# Editing a minibinder against a Myxococcota SRPBCC protein

The target was an SRPBCC domain-containing protein from Myxococcota. Its binding site combined a largely nonpolar helical patch with nearby arginines.

Target sequence: MLPQVPHTTHAHLLMGLVLAAVCACTAYDPARDRKIPRPPKVVEWSHEASIPAPPEAVWAVLVDFDHYADWNPWIVSASGPAELGARVDIEVVLDGESRSMWHRITAVDAPGRLCWRDGGPTTAFATGLRCRELVDDGAGGTRFRVVLTVGGSARRTVETRYGGQLQASMEAETEALAAEVLRRATD

Starting binder, 63 residues: SGDYTPEELDLLRDARRALRRRLAIAAGLIDDDDDDADADPDEDPADTRRYLAIVERILEENR

Predicted complex (target, then binder):
Amino acid sequence: MLPQVPHTTHAHLLMGLVLAAVCACTAYDPARDRKIPRPPKVVEWSHEASIPAPPEAVWAVLVDFDHYADWNPWIVSASGPAELGARVDIEVVLDGESRSMWHRITAVDAPGRLCWRDGGPTTAFATGLRCRELVDDGAGGTRFRVVLTVGGSARRTVETRYGGQLQASMEAETEALAAEVLRRATD
Amino acid sequence: SGDYTPEELDLLRDARRALRRRLAIAAGLIDDDDDDADADPDEDPADTRRYLAIVERILEENR
């Protein structure tokens, strides 16, 4: 009947735009002044997991954007080449509404590192960088690590309002990635 | 309505300033060497204008 009667527009707008915007990242210049060292100007989330498959198998799923919808818990479509400087377009579902956003690939070092950063208007005040790293564990498996950083004037608001959700979605995505890797290995 | 916190309204004012600046740079009205002001070459200014209009409407409705 009415799950969210006092559904404020700003909560939807801010959450939807921030979550949509921070699916990717940029490597922020810590200062336009390179002369004096400054504290990092980002907020950060990270997650690690062991995946019982070699890095090449994990990589094959990770760069297969056309099939992200088959396994990813929040991306309902993705497209674009896994190439440095390429644009990747994604569609996500937030609050029952699909939203389009895009990212720029900033690193592709097969099979070990894939990074992308946010595109779009919210990068004027909040820009996410997401890097995924795959390291051979020496035993036929992969140590997987994902790091999200958010820079810009709104970074503290993102951390305060959405940090828990961002961490949880990162963990869920990692679990789903591992499951899809194993599913393909038994095909 | 009055459901925005002061911090959220401050964020929206900062967003308005940043978006207006980005559009002014894209239109050639000002020059700027601030890294945060630069859009990606694939940025569509029409998307930026639509987003700015939403921010401006919220701020007007709350002041």

Two binder helices lay against the patch around target Pro121, Ala124 and Phe125, while the acidic loop between them reached target Arg104 and Arg117. Each mutant was compared with the baseline, the best design up to that point. All structures, gains, losses and ties were computational estimates, not measurements.

## Glutamate 8 to aspartate, leucine 11 to phenylalanine, aspartate 32 to alanine

In the binder's first helix, Glu8 formed a salt bridge with target Arg161, and Leu11 touched target Ala154 and Thr157. Loop residue Asp32 had no lasting partner.

This mutant ranked far higher and became the baseline. In a shifted pose, Asp8 kept the bridge and Phe11 met target Phe125 and Thr157. Aromatic packing may have helped, though no edit was tested alone.

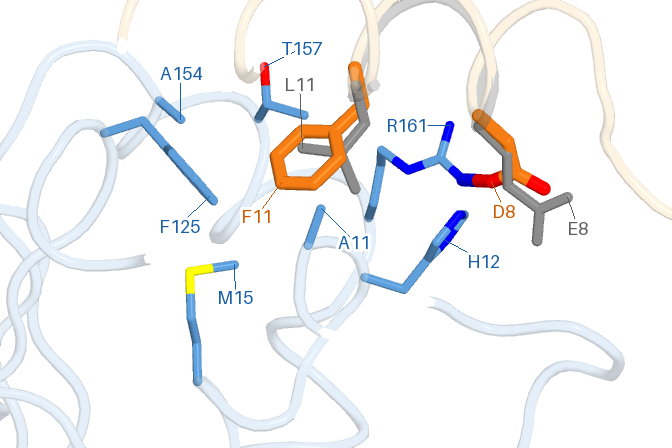
Leucine 11 to phenylalanine and glutamate 8 to aspartate near target Phe125 and Arg161, with old side chains gray, new ones orange and target residues blue. In every panel, a dashed line is a polar contact in that particular model; the text counts only contacts that most of the models share.

## Glutamate 7 to leucine, alanine 37 to threonine, isoleucine 58 to tyrosine

First-helix Glu7 grazed target Arg161, loop Ala37 brushed target Thr123 and Thr127, and second-helix Ile58 had no stable contact.

The combination ranked far lower. No reliable pose emerged, leaving the cause unclear.

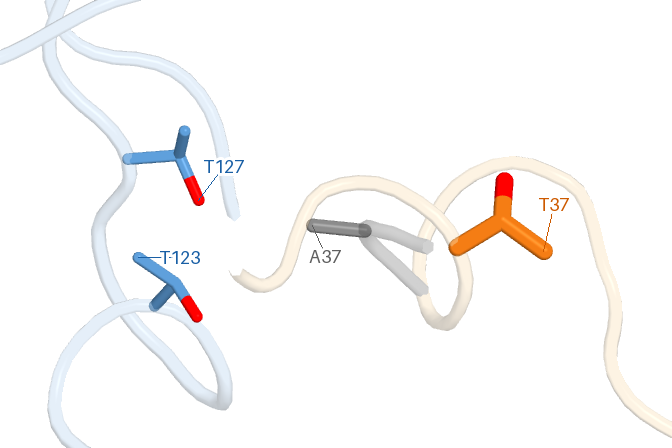
Alanine 37 to threonine, overlaid on the baseline pose near target Thr123 and Thr127.

## Alanine 37 to proline, aspartate 38 to threonine, isoleucine 54 to arginine

Beside the lightly engaged Ala37, binder Asp38 skimmed target Arg117. Second-helix Ile54 lacked a consistent partner.

These edits were predicted to destabilize the complex. Pro37 met target Thr127, Thr38 met target Ala124, and Arg54 grazed target Leu13. The binder shifted and its Asp40 lost target Trp102 and Arg104, possibly outweighing the gains.

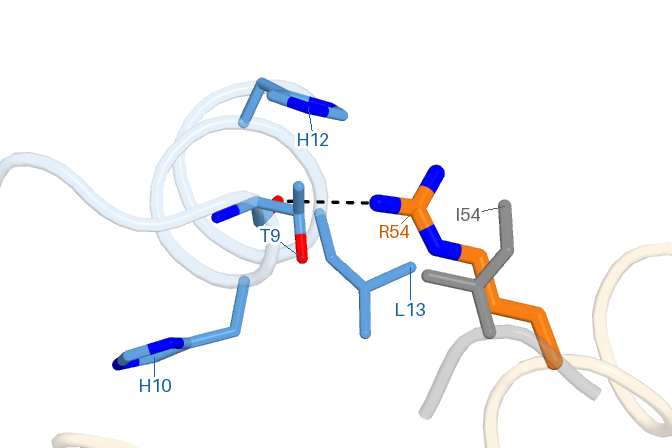
Isoleucine 54 to arginine near target His10 and Leu13.

## Glutamate 43 to tryptophan

Glu43, in the binder's loop, hydrogen-bonded to the backbone of target Gly120.

Tryptophan ranked far lower. The pose moved and the new ring found no lasting contact, suggesting that it fitted this polar spot poorly.

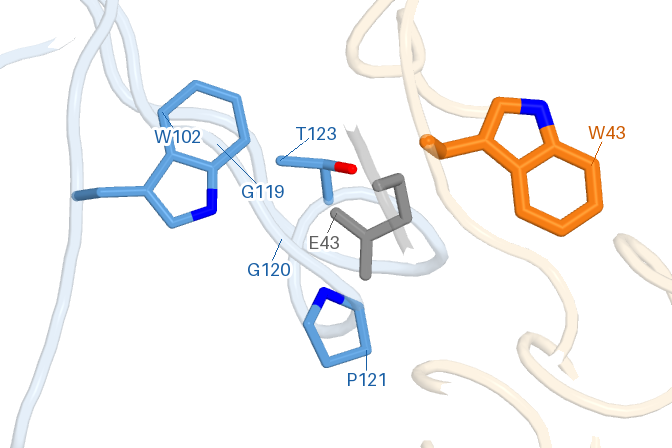
Glutamate 43 to tryptophan near target Gly120 and Pro121.

## Alanine 18 to glycine, aspartate 38 to threonine, isoleucine 54 to arginine

First-helix Ala18 rested against target Ala124 and Phe125, while binder Asp38 and Ile54 made little or no contact.

This set was predicted to stabilize the complex and was carried forward. Gly18 touched the target only lightly, Thr38 had no steady partner, and Arg54 approached the like-charged target Arg99. Removing the methyl group may have let the helix settle, since Phe11 gained target Val158 and Asp14 hydrogen-bonded to target Thr157.

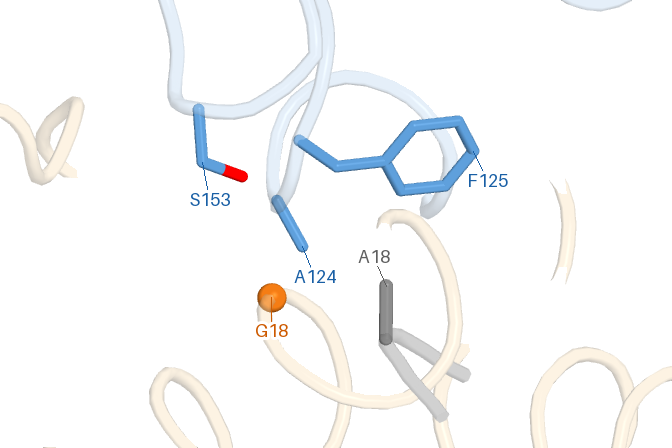
Alanine 18 to glycine near target Ala124, Phe125 and Ser153.

## Tyrosine 51 to asparagine

From the second helix, Tyr51 lay against target Leu13, Leu17, Pro121, Thr122 and Phe125.

A large destabilization was predicted. The binder adopted a different pose, with Asn51 against target Ser153. A short polar side chain probably could not cover the nonpolar patch.

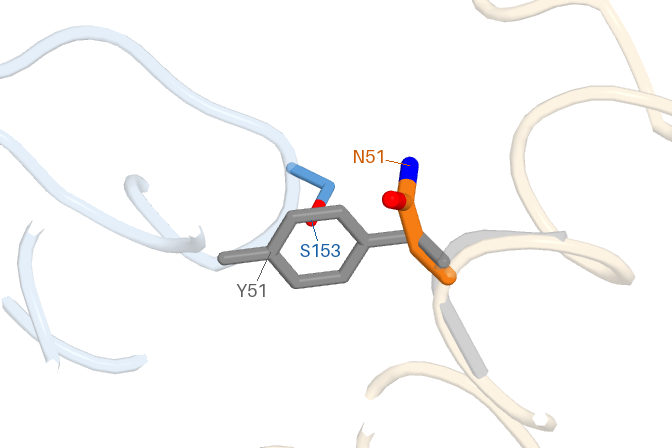
Tyrosine 51 to asparagine near target Ser153, with the old binder overlaid on the new pose.

## Tyrosine 4 to phenylalanine, alanine 15 to isoleucine, aspartate 47 to glutamate

Near the binder's N-terminus, Tyr4 touched target His10. First-helix Ala15 sat against target Phe125, and second-helix Asp47 grazed target Pro121.

The mutant ranked far below the baseline. Phe4 lost its partner, while Ile15 and Glu47 retained theirs in a shifted pose. Binder Phe11 lost target Phe125 and Val158, perhaps crowded out by isoleucine, although that edit was not isolated.

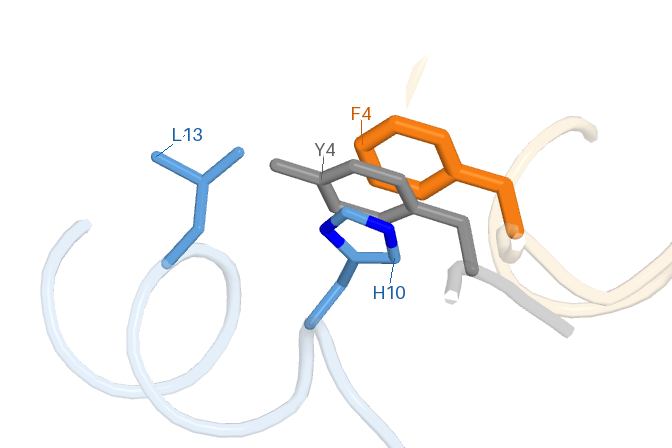
Tyrosine 4 to phenylalanine near target His10 and Leu13.

## Glycine 18 to tyrosine

Binder Gly18 lay just within reach of target Ala124, Phe125 and Ser153.

With tyrosine, the design ranked far lower and had no dependable pose. There was probably no room for a ring.

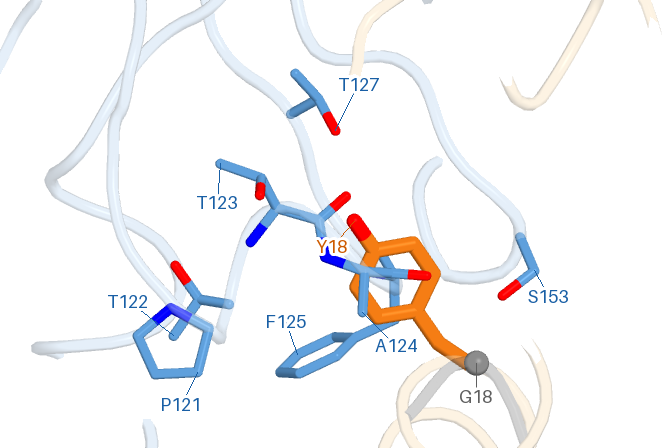
Glycine 18 to tyrosine, overlaid on the baseline pose near target Ala124, Phe125 and Ser153.

## Alanine 37 to proline

Loop Ala37 still made only glancing contact with target Thr123 and Thr127.

Proline ranked higher and joined the baseline. The pose shifted, setting its ring against target Lys41, Val42 and Gly151, while binder Asp33 formed a salt bridge with that lysine. Proline may have steadied the loop against this surface.

This design differed from the earlier, lower-ranked proline mutant only by Gly18, so glycine was favored over alanine in this background.

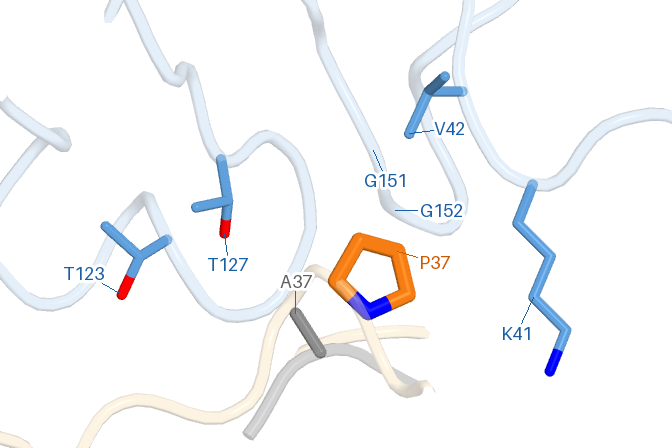
Alanine 37 to proline near target Lys41, Val42 and Gly151.

## Glutamate 7 to tryptophan

Binder Glu7 now made a backbone hydrogen bond to target Arg161.

The edit was predicted to destabilize the complex. Trp7 leaned on the arginine instead, perhaps a poor exchange for the bond and a complementary charge.

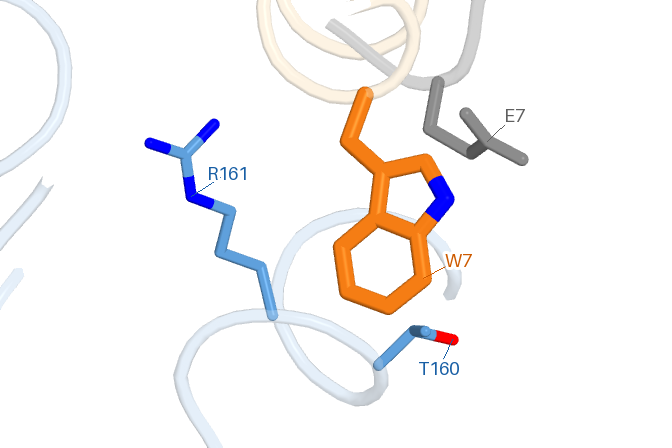
Glutamate 7 to tryptophan near target Thr160 and Arg161.

## Phenylalanine 11 to tyrosine

Binder Phe11 nestled among target Phe125, Ala154, Thr157 and Val158.

The ranking hardly moved, and phenylalanine stayed. Tyrosine kept all those partners except Val158, suggesting that either ring suited the patch.

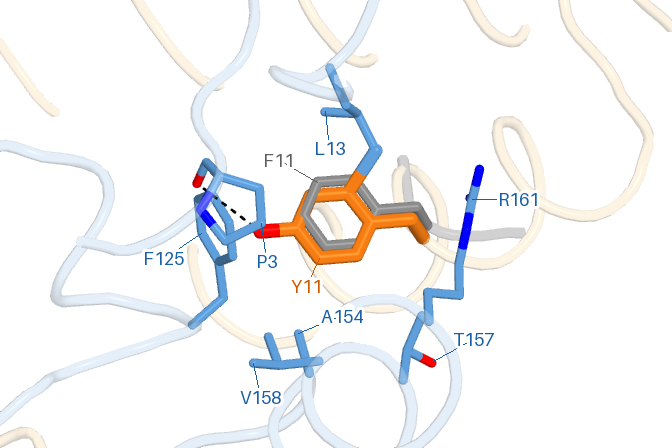
Phenylalanine 11 to tyrosine near target Phe125, Ala154 and Thr157.

## Aspartate 8 to leucine, proline 37 to glutamine, aspartate 42 to tryptophan

Binder Asp8 and loop Asp42 formed salt bridges with target Arg161 and Arg104, respectively. Pro37 lay against target Lys41, Val42 and Gly151.

Together, the edits ranked lower. In a shifted pose, Gln37 hydrogen-bonded to target Thr127 and Thr149, Leu8 disengaged, and Trp42 rested on target Arg104. The lost bridges may have outweighed the new bonds.

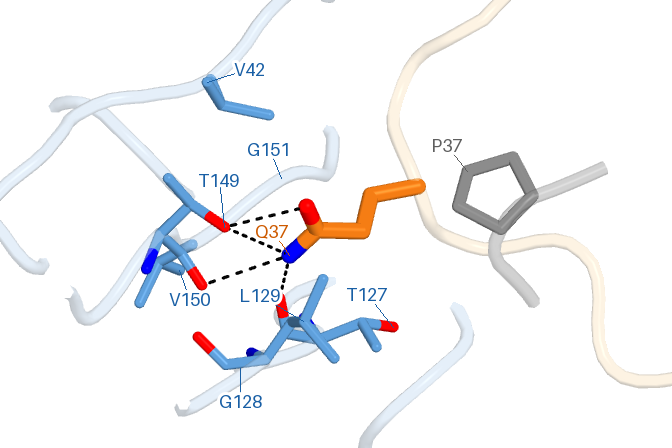
Proline 37 to glutamine near target Val42, Thr127 and Thr149.

## Aspartate 14 to asparagine

First-helix Asp14 touched target Ala154 and hydrogen-bonded to target Thr157 and, through its backbone, target Ser153.

This edit was predicted to destabilize the complex greatly. The Thr157 bond vanished, the pose shifted, and binder Pro37 left target Lys41 and Val42. The neutral amide may have been a poorer acceptor, though that alone need not explain so large a drop.

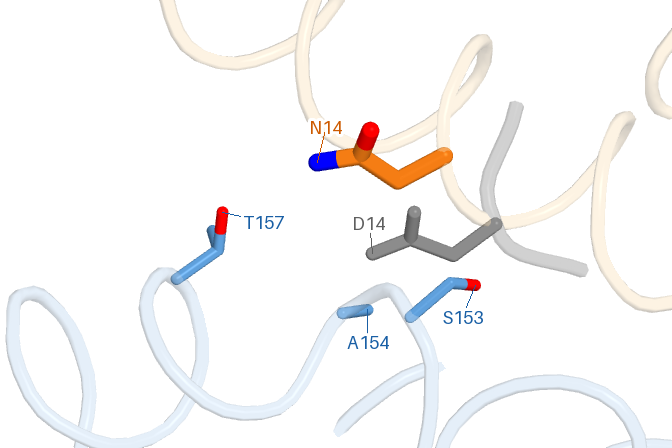
Aspartate 14 to asparagine near target Ser153, Ala154 and Thr157.

## Aspartate 8 to glutamate, aspartate 14 to leucine, tyrosine 51 to leucine

Binder Asp8 paired with target Arg161, Asp14 bonded to target Thr157, and Tyr51 covered target Pro121, Thr122 and Phe125.

The mutant ranked about level with the baseline, which was retained. Glu8 traded its bridge for contact with target Leu14. Binder Leu14 lost the Thr157 bond but lay against target Ser153 and Ala154, while Leu51 kept target Pro121 and Thr122. Nonpolar packing may have compensated for the missing polar contacts.

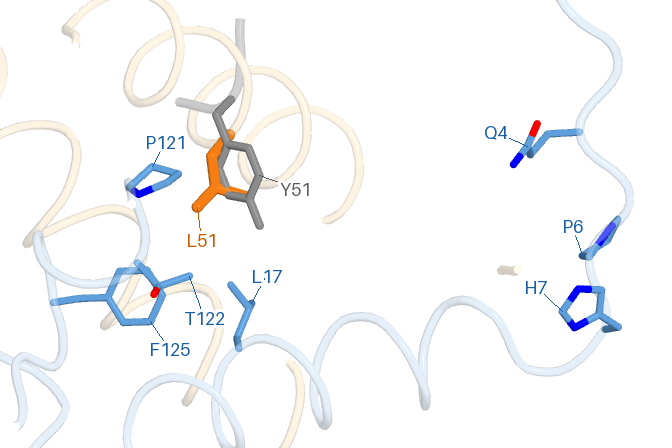
Tyrosine 51 to leucine near target Pro121, Thr122 and Phe125.

## Arginine 17 to serine, proline 37 to serine, aspartate 47 to tryptophan

First-helix Arg17 brushed target Ser153, Pro37 sat by target Lys41 and Val42, and Asp47 touched target Pro121.

The result ranked far lower. Ser17 disengaged, Ser37 drifted toward target Thr160, and Trp47 met target Gly152 and Ser153. Binder Arg22 lost its hydrogen bonds to target Thr123. A looser loop or the bulky tryptophan could have driven the shift.

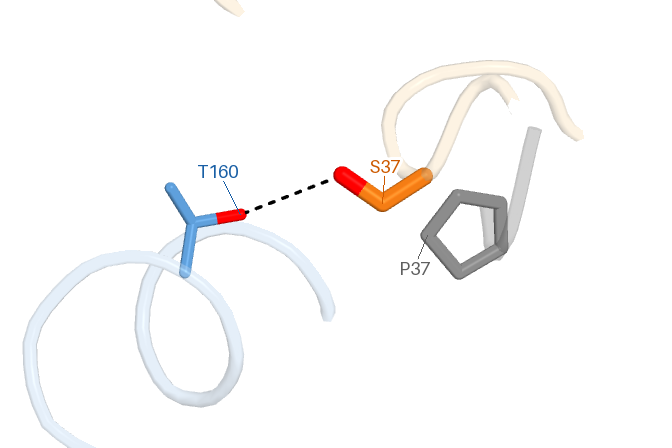
Proline 37 to serine near target Thr160, with the old binder overlaid on the new pose.

## Aspartate 3 to phenylalanine

Asp3, in the binder's N-terminal loop, only skimmed target His10.

Predicted stability was essentially unchanged, and the edit was not kept. Phe3 found no regular partner, suggesting a peripheral position.

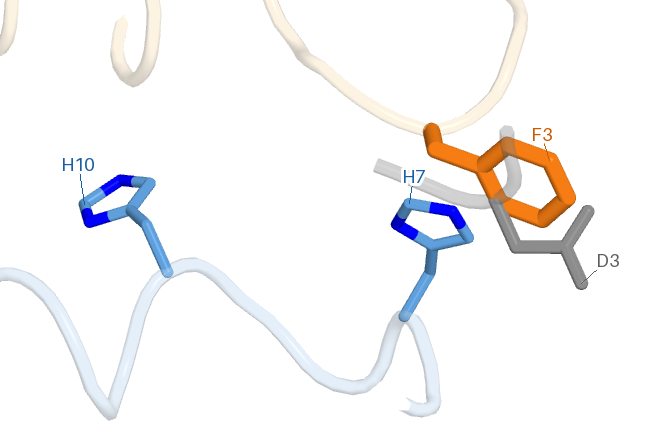
Aspartate 3 to phenylalanine near target His7 and His10.

## The final design and what the predictions favored

The best design arose from the lone edit of alanine 37 to proline and ranked far above the start. It also carried Asp8, Phe11, Gly18, Ala32, Thr38 and Arg54, and its interface was predicted with confidence.

Final binder: SGDYTPEDLDFLRDARRGLRRRLAIAAGLIDADDDDPTADPDEDPADTRRYLARVERILEENR

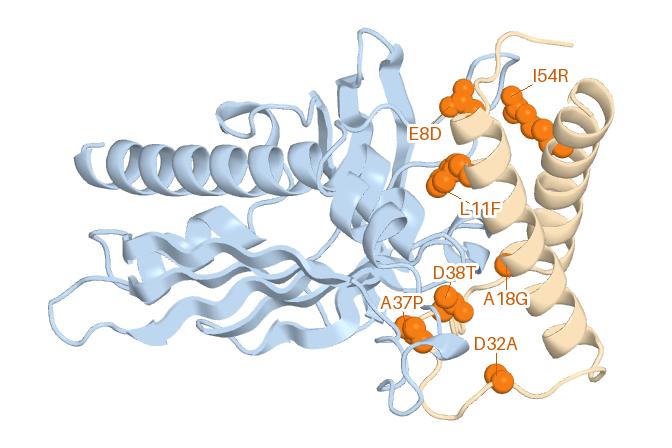
The final complex, with the target pale blue, the binder pale orange and side chains that differ from the start as orange spheres.

On the binder's helices, the predictions favored an aromatic residue at 11, glycine at 18 and probably a small residue at 15, all near target Phe125. Position 51 suited a sizeable hydrophobic side chain against target Pro121. Leu19 added packing and Arg22 bonded to target Thr123, though neither was edited.

In the binder's loop, they favored proline at 37 when paired with Gly18, and retained acidic residues facing target Lys41 and Arg104.

They disfavored bulky rings at binder positions 7, 18 and 43, and asparagine at 14 or 51, where leucines were tolerated within a combined edit.